A glutamate sits on a strand at the surface of this target, a MarR family transcriptional regulator, with leucines and prolines nearby. The binder is a 115-residue nanobody that lies across this mix of charge and greasy surface.

Target sequence: MTDLKNFPEKFLTSHSDGPQSGRQGWQAIKNSAVQQAAMEAFFFGYQAFTAKPDEMLAKRGLSRVHHRILFFIAKYPGLNMTELLRYLGVSKQALNTPLRQLMEMNLVLSEAAPDDKRKRLLGFTPEGAKLEQALRREQARLLQRVFGEMDEEAVQGWLEVNRALARSRQERA

Starting nanobody: QVQLQESGGGLVQAGGSLRLSCAVSGIILSKHFMYWYRQAPGKQRELVAIILSLGNQSYADSAKGRFTISRDNTKNTVYLQMDNLKPEDTAVYYCNAVNDKSDYWGQGTQVTVSS

The two are predicted to dock like this:
């Protein structure tokens, strides 16, 4: 069995639907096959975005949840535990082990907040910062390569769709 | 207005020492994580040392045993003592102050270590 493709070959050909994108594109949005193609594109696209970071982390015995922790600490230095749990959308039990692993590996530091000893603030060690920078660099290289081969409208469309999805998650009522 | 101003850089022979200072105004030093970064020409900026709000410290492997980060809250100043300097330590050194809401940088100070 060959491992040359991580997705069905039919998936690669689905976005070449031909010149019928105008009004047929609008009607096709209601078609279940088109909706499933969009779902597959999101899944396989995400797998591609995380493939190199996942490989790099696996060499250290780490997984995608560790990448997510490192990502938010990089974006929000001094992030407290409550905020981290909310952003990740996980329980405290699901976070405790991966976070402890990062601390034991000297990648993440924790300390009580100076003005509220009940809060735990999170930050990098120099080695944690180096790892996060390497992971982010690989994702940036992928984006530059892929977006550089796309029309500007395709990249803008991708941004607009993903921003709309993020907004819909925040509209919970 | 927040300002971070590094000083104490310069030219030094290998094996020598320098003490960098980062004078901070506009924030309370003890409520921030304080970082020293460096960037050599053509290389990515790297974190060298950190001192957390309560004084916990961590160092890059390249700096352990040679560099010491410290702070003086009464002078609102962070220091980087650099001993046994090597040509590989040649870089612009930046002070960085962060918390969960802010990320402030100094303009940098040049350190040049001659062989």
């Amino acid at each position: 069995m060959t491992d040359l493709k991580n997705f069905p070959e039919k998936f690669l050909t689905s976005h070449s639907d031909g010149p019928q994108s105008g009004r047929q594109g609008w009607q096709a949005i209601k078609n279940s096959a088109v909706q499933q193609a969009a779902m597959e594109a999101f899944f396989f696209g995400y797998q591609a975005f995380t493939a190199k970071p996942d490989e790099m982390l696996a060499k250290r015995g780490l997984s995608r949840v560790h990448h997510r922790i490192l990502f938010f600490i990089a974006k929000y230095p001094g992030l407290n535990m409550t905020e981290l749990l909310r952003y990740l959308g996980v329980s405290k039990q699901a976070l405790n082990t991966p976070l402890r692993q990062l601390m034991e590996m000297n990648l993440v530091l924790s300390e009580a907040a100076p003005d509220d000893k009940r809060k735990r603030l999170l930050g990098f060690t120099p080695e944690g910062a180096k790892l996060e920078q390497a992971l982010r660099r690989e994702q940036a290289r992928l984006l530059q390569r892929v977006f550089g081969e796309m029309d500007e409208e395709a990249v803008q469309g991708w941004l607009e769709v993903n921003r709309a999805l993020a907004r819909s998650r925040q509209e919970r009522a | 207005q927040v300002q971070l101003q590094e000083s104490g850089g310069g030219l030094v022979q290998a094996g020598g020492s320098l003490r960098l200072s980062c004078a901070v105004s506009g924030i309370i030093l003890s409520k921030h994580f304080m970082y020293w970064y460096r960037q050599a020409p053509g290389k990515q900026r790297e974190l060298v040392a950190i001192i957390l709000s309560l004084g916990n410290q961590s160092y890059a492997d390249s700096a352990k045993g040679r560099f010491t980060i410290s702070r003086d809250n009464t002078k609102n100043t962070v220091y980087l003592q650099m001993d046994n300097l090597k040509p590989e330590d040649t870089a612009v050194y930046y002070c960085n102050a962060v918390n969960d809401k802010s990320d402030y940088w100094g303009q940098g100070t040049q350190v040049t270590v001659s062989s």

Residues are numbered sequentially along each chain, not by an antibody scheme. Every structure and binding verdict here comes from computation, and none from experiment.

At the start, the nanobody's CDR2 loop meets that glutamate, the target's E111. CDR1 lies over the target's L121 to G123, CDR3 reaches its P77, and the framework touches a helical stretch from P126 to R137. Each design edits the baseline, meaning the best design so far. Edited positions always belong to the nanobody.

## Design 1: positions 52 and 58

What happens in CDR2 with L to W at position 52 and S to Q at position 58?

Result: Predicted binding is far weaker. L52 rests against the target's L109 and E111, and S58 against its T125, but the edited nanobody has no reliable placement. The larger side chains may not fit, though neither can be blamed alone.

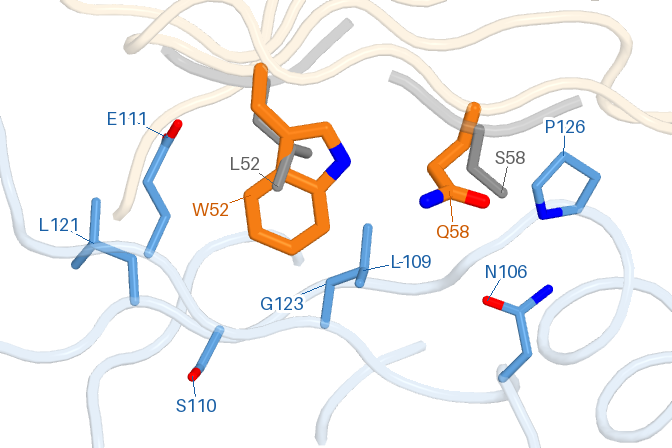
L to W at position 52 and S to Q at position 58, with old side chains gray, new ones orange, and target residues including L109, E111 and P126 blue. Throughout, dashed lines are the polar contacts of just the one model drawn; a bond that most other predictions lack is treated as absent in the text.

## Design 2: positions 54 and 58

What about L to S at position 54 with S to N at position 58?

Result: Computed binding goes up sharply, and this becomes the baseline. S54 gives up leucine's contacts with the target's A112 and P114, keeps the backbone hydrogen bond to E111, and adds one from its side chain. A hydroxyl plausibly suits a carboxylate better than a hydrocarbon does. N58 extends from the target's T125 to P126, and the nanobody's I50 now meets both. The edits share the credit.

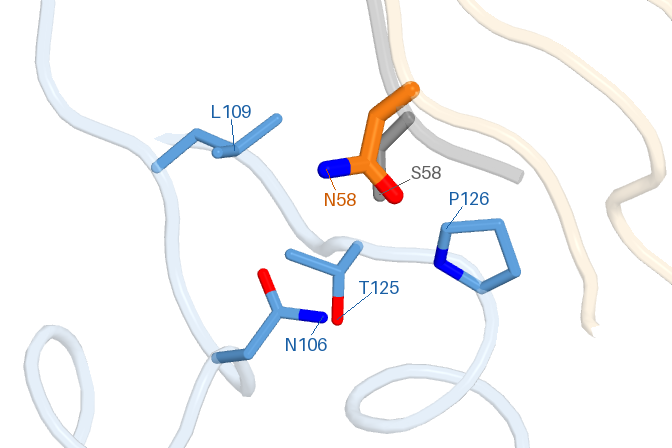
S to N at position 58, near the target's N106, T125 and P126.

## Design 3: position 103

Does D to A at position 103, in CDR3, matter?

Result: The ranking holds about level, so the baseline stays. Either residue only grazes the target's P77, suggesting that this charge contributes little. The nanobody's D100 loses a hydrogen bond to the target's N80 at no evident cost.

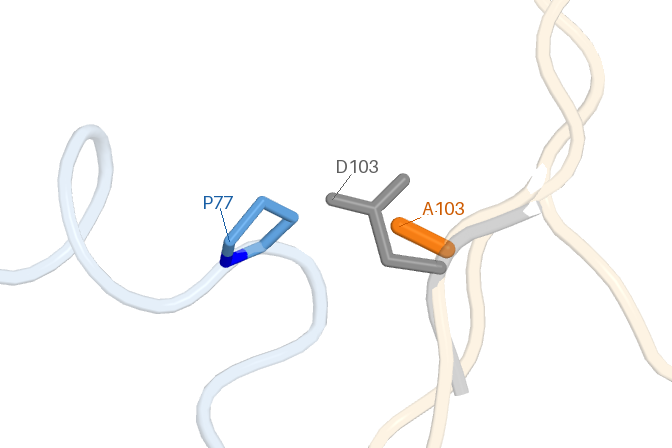
D to A at position 103, beside the target's P77.

## Design 4: positions 53 and 56

How does CDR2 take S to T at position 53 and N to R at position 56?

Result: The design comes out ahead in the prediction, and both edits carry forward. T53 preserves serine's hydrogen bonds to the target's E111 and its contact with P114. R56 brushes E111, whereas asparagine had no steady partner. A positive charge near the glutamate may help, but the contacts change too little to settle it.

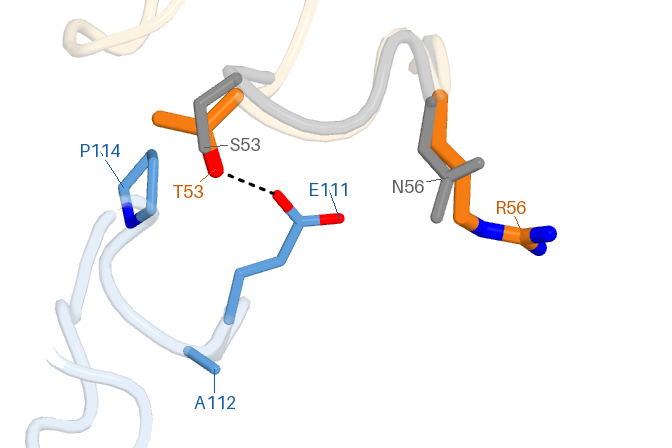
S to T at position 53 and N to R at position 56, near the target's E111, A112 and P114.

## Design 5: positions 100 and 103

What if CDR3 gets D to K at position 100 and D to L at position 103?

Result: Computed binding goes down. In the baseline, D100 forms a salt bridge with the target's K119, hydrogen bonds with G78 and N80, and touches L121. K100 loses all this and just skims P77, perhaps repelled by K119. L103 settles against P77, but the pair is not kept.

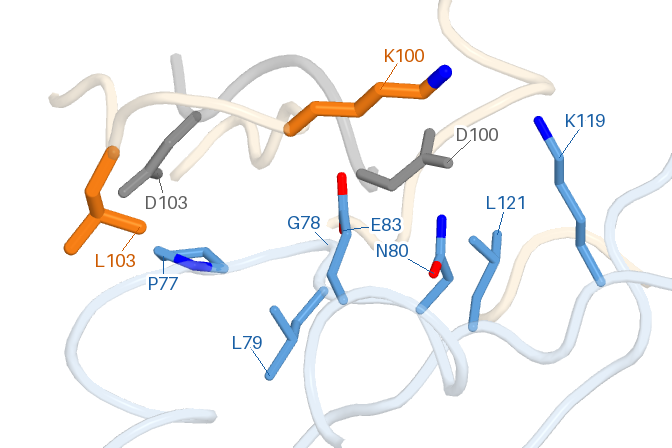
D to K at position 100 and D to L at position 103, near the target's P77, N80 and K119.

## Design 6: positions 53 and 59

What follows from T to S at position 53 and Y to R at position 59?

Result: Predicted binding is about the same, and the baseline stands. S53 holds the target's E111 as threonine does, so the shared hydroxyl seems to matter more than the methyl. Position 59 hardly reaches the target's P126 with either side chain.

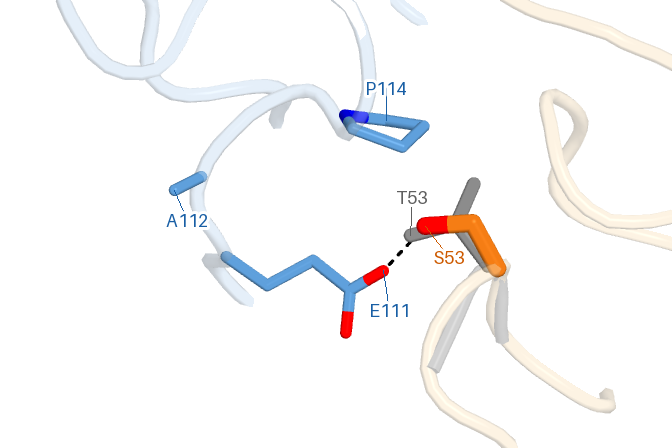
T to S at position 53, near the target's E111 and P114.

## Design 7: positions 100 and 103

How do D to E at position 100 and D to N at position 103 fare?

Result: The ranking hardly moves, and neither edit is kept. E100 retains the salt bridge to the target's K119 and the contacts with N80 and L121, although it loses the G78 bond and approaches the like-charged E83. Either acid appears workable. N103 remains at the fringe of the target's P77.

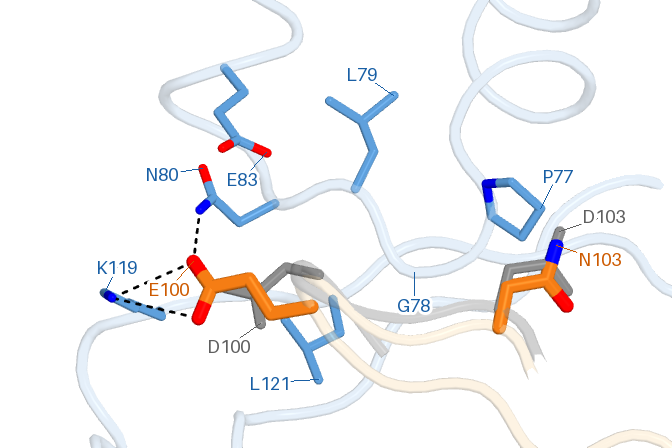
D to E at position 100 and D to N at position 103, near the target's N80, E83 and K119.

## Design 8: positions 52 and 100

What comes of L to K at position 52 and D to L at position 100?

Result: By the model, this design is far less likely to bind. No dependable complex emerges. Lysine puts a charge where leucine met the target's greasy L109, while L100 cannot form a salt bridge with its K119. Either mismatch could be responsible.

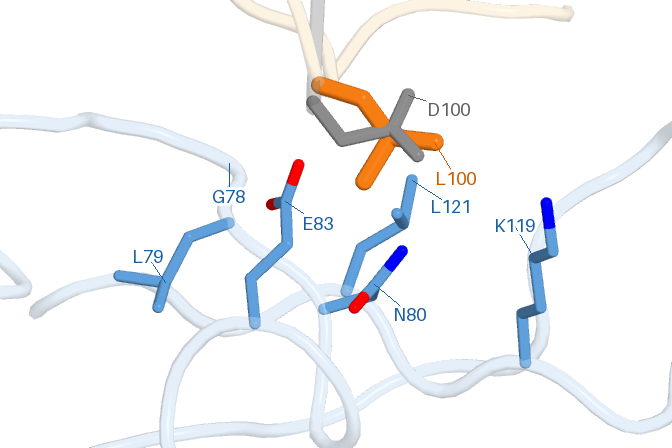
D to L at position 100, near the target's N80, K119 and L121.

## Design 9: positions 54 and 100

What about S to T at position 54 with D to Y at position 100?

Result: It ranks lower than the baseline. T54 keeps the hydrogen bonds to the target's E111. Y100 leaves K119 and the aspartate's other partners for the target's L79 and a hydrogen bond with E83. The lost salt bridge is the likelier cause, though it is not isolated.

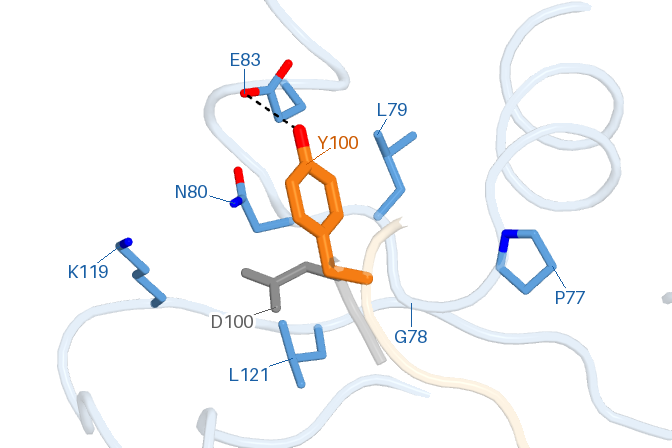
D to Y at position 100, near the target's L79, E83 and K119.

## Design 10: positions 30 and 102

What do S to I at position 30, in CDR1, and S to I at position 102, in CDR3, do?

Result: Computed binding is essentially unchanged, so the baseline remains. Before and after, position 30 only skims the target's P114, and position 102 its P77. The added hydrocarbon seems to find little to bury itself against.

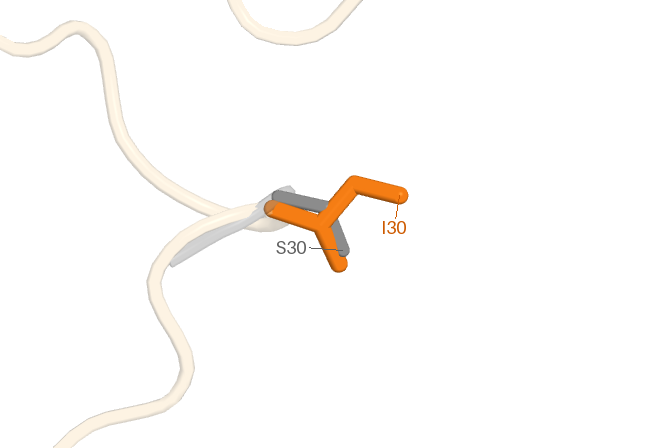
S to I at position 30, with no target residue close enough to draw.

## Design 11: position 50

Does I to L at position 50, in CDR2, make a difference?

Result: The prediction is about even, and isoleucine stays. Leucine keeps the contact with the target's P126 but lets go of T125. This patch apparently accepts either shape of aliphatic side chain.

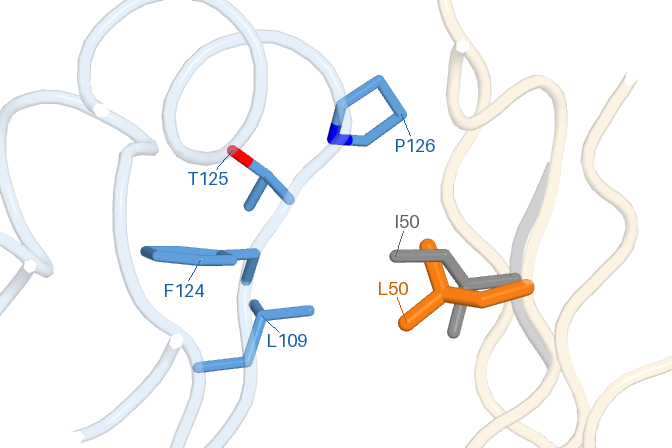
I to L at position 50, beside the target's T125 and P126.

## Design 12: position 33

What happens in CDR1 with F to L at position 33?

Result: Predicted binding is weaker. The phenylalanine ring lies against the target's E111, L121 and G123, whereas leucine makes only glancing contact with G78, E111 and L122. Glycine has no side chain, so the surface at G123 probably needs a broad residue to cover it.

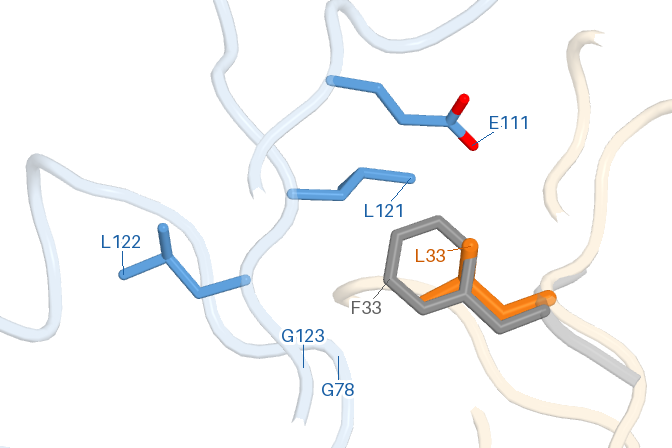
F to L at position 33, near the target's E111, L121 and G123.

## Design 13: positions 52 and 100

How do L to F at position 52 and D to Y at position 100 fare together?

Result: The design falls far behind in the prediction. F52 still meets the target's L109 and E111, but the nanobody's T53 and S54 lose hydrogen bonds to E111. Y100 trades the K119 salt bridge for contact with the target's E83. The drop exceeds that of design 9, which shares Y100, hinting that a ring at 52 adds a cost.

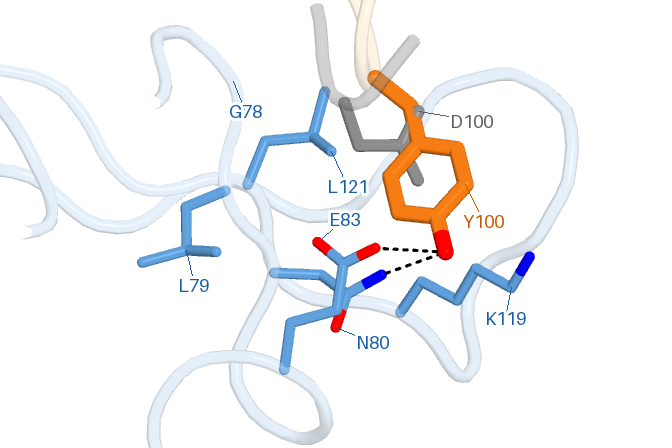
D to Y at position 100, near the target's E83 and K119.

## Design 14: positions 54 and 98

What if we pair S to N at position 54 with V to L at position 98, in CDR3?

Result: Computed binding drops. N54 keeps the backbone hydrogen bond to the target's E111 but lacks serine's side-chain bond. L98 spreads from the target's P77 to G78, while the nanobody's F33 and L52 lose some contact. The missing hydroxyl or the extra bulk could explain it.

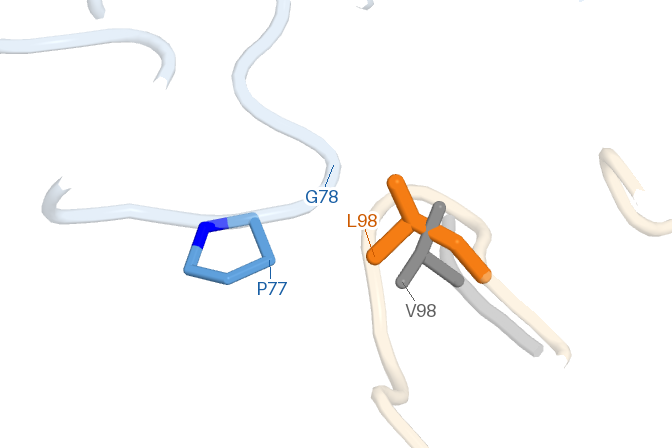
V to L at position 98, beside the target's P77 and G78.

## Design 15: position 52

What does L to I at position 52 do?

Result: It ranks about the same, and leucine stays. I52 touches the target's E111 but not L109. The nanobody's T53 and S54 lose the same hydrogen bonds as in design 13, so that loss alone cannot explain the earlier drop, and the contacts do not show why it is tolerated here.

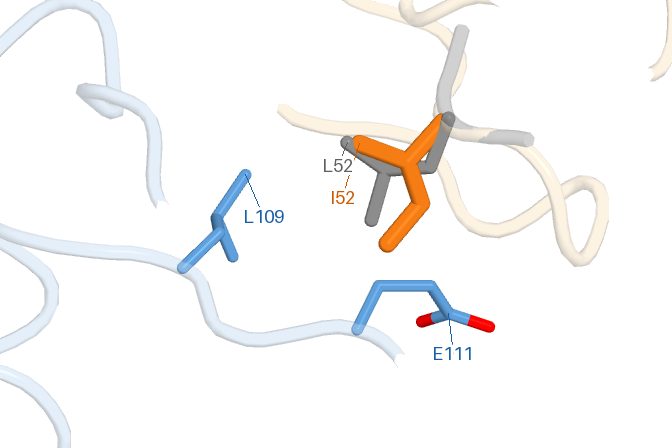
L to I at position 52, near the target's L109 and E111.

## Design 16: position 33

How about F to W at position 33?

Result: Predicted binding is stronger, making this the new baseline. Tryptophan keeps phenylalanine's partners, extends to the target's L109, S110 and L122, and hydrogen bonds to E111. Its broad ring and NH group appear to suit both the greasy surface and the carboxylate. The gain comes even though the nanobody's L52 leaves L109 and its D100 loses the bonds to G78 and N80.

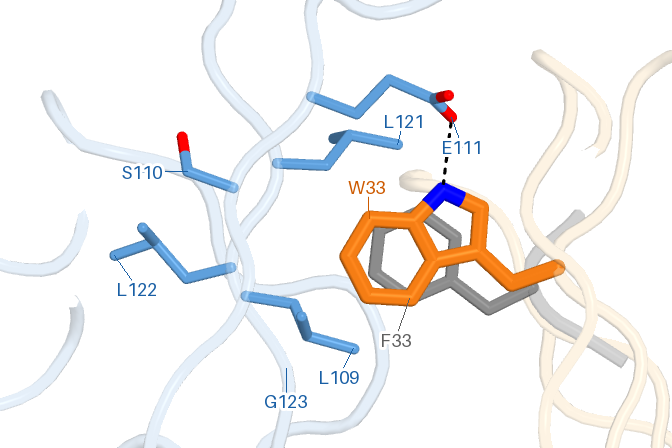
F to W at position 33, among the target's L109, E111, L121 and G123.

## Design 17: position 59

Does Y to L at position 59, in CDR2, change anything?

Result: Computed binding holds steady, and tyrosine is retained. Both residues sit at the very edge of the target's P126, which probably leaves side-chain chemistry little to influence.

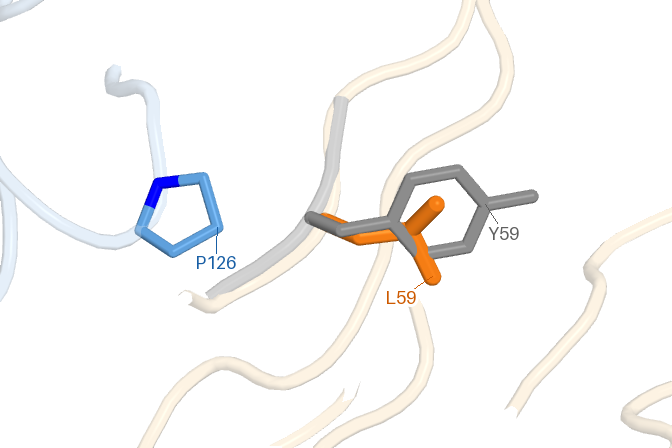
Y to L at position 59, near the target's P126.

## Design 18: positions 33 and 59

What follows from W to V at position 33 and Y to Q at position 59?

Result: The design ranks far lower and is not kept. V33 merely brushes the target's E111, giving up tryptophan's broad coverage and hydrogen bond. Q59 stays marginal to P126. Since other edits at 59 seem to matter little, valine is the likely cause.

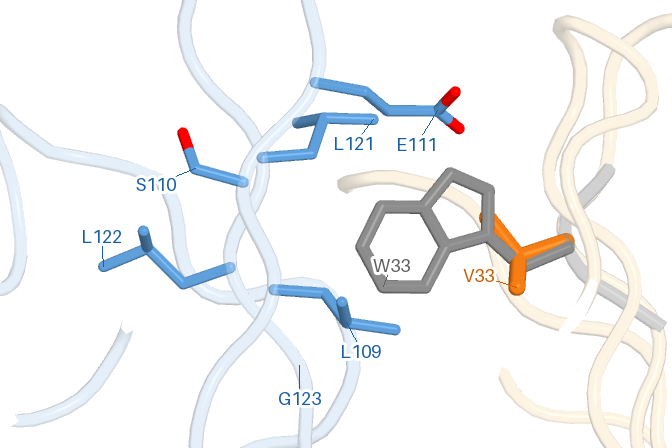
W to V at position 33, near the target's L109, E111, L121 and G123.

## What this target wants

The best overall is design 16, which carries W33, T53, S54, R56 and N58 and ranks far above the start, with a confidently predicted interface.

Final nanobody: QVQLQESGGGLVQAGGSLRLSCAVSGIILSKHWMYWYRQAPGKQRELVAIILTSGRQNYADSAKGRFTISRDNTKNTVYLQMDNLKPEDTAVYYCNAVNDKSDYWGQGTQVTVSS

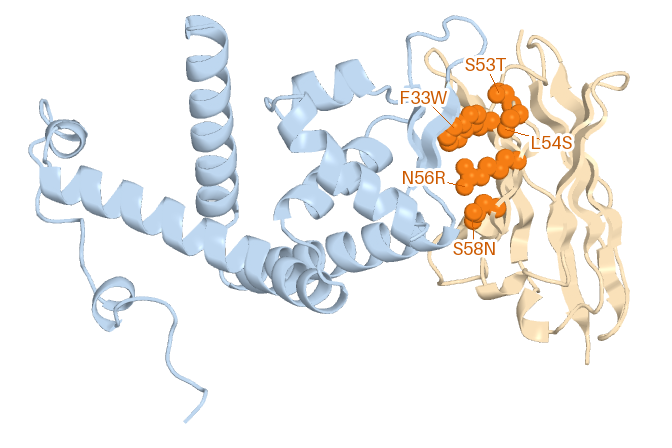
The final complex, with the target pale blue, the nanobody pale orange, and side chains that differ from the start as orange spheres.

The predictions favor a large aromatic at nanobody position 33, ideally tryptophan, covering the target's strands and bonding to E111. They favor small hydroxyl residues at 53 and 54, also facing E111, and leucine or isoleucine at 50 and 52. N58, against the target's T125 and P126, and R56 each arrived with another edit, so their individual value is uncertain. At 100, the favored choice is an acid that can pair with the target's K119.

The predictions argue against smaller aliphatic residues at 33. Designs with a ring or lysine at 52, or without an acid at 100, also fall behind, though always with a second edit present. Peripheral positions 30, 59, 102 and 103 appear to offer little gain.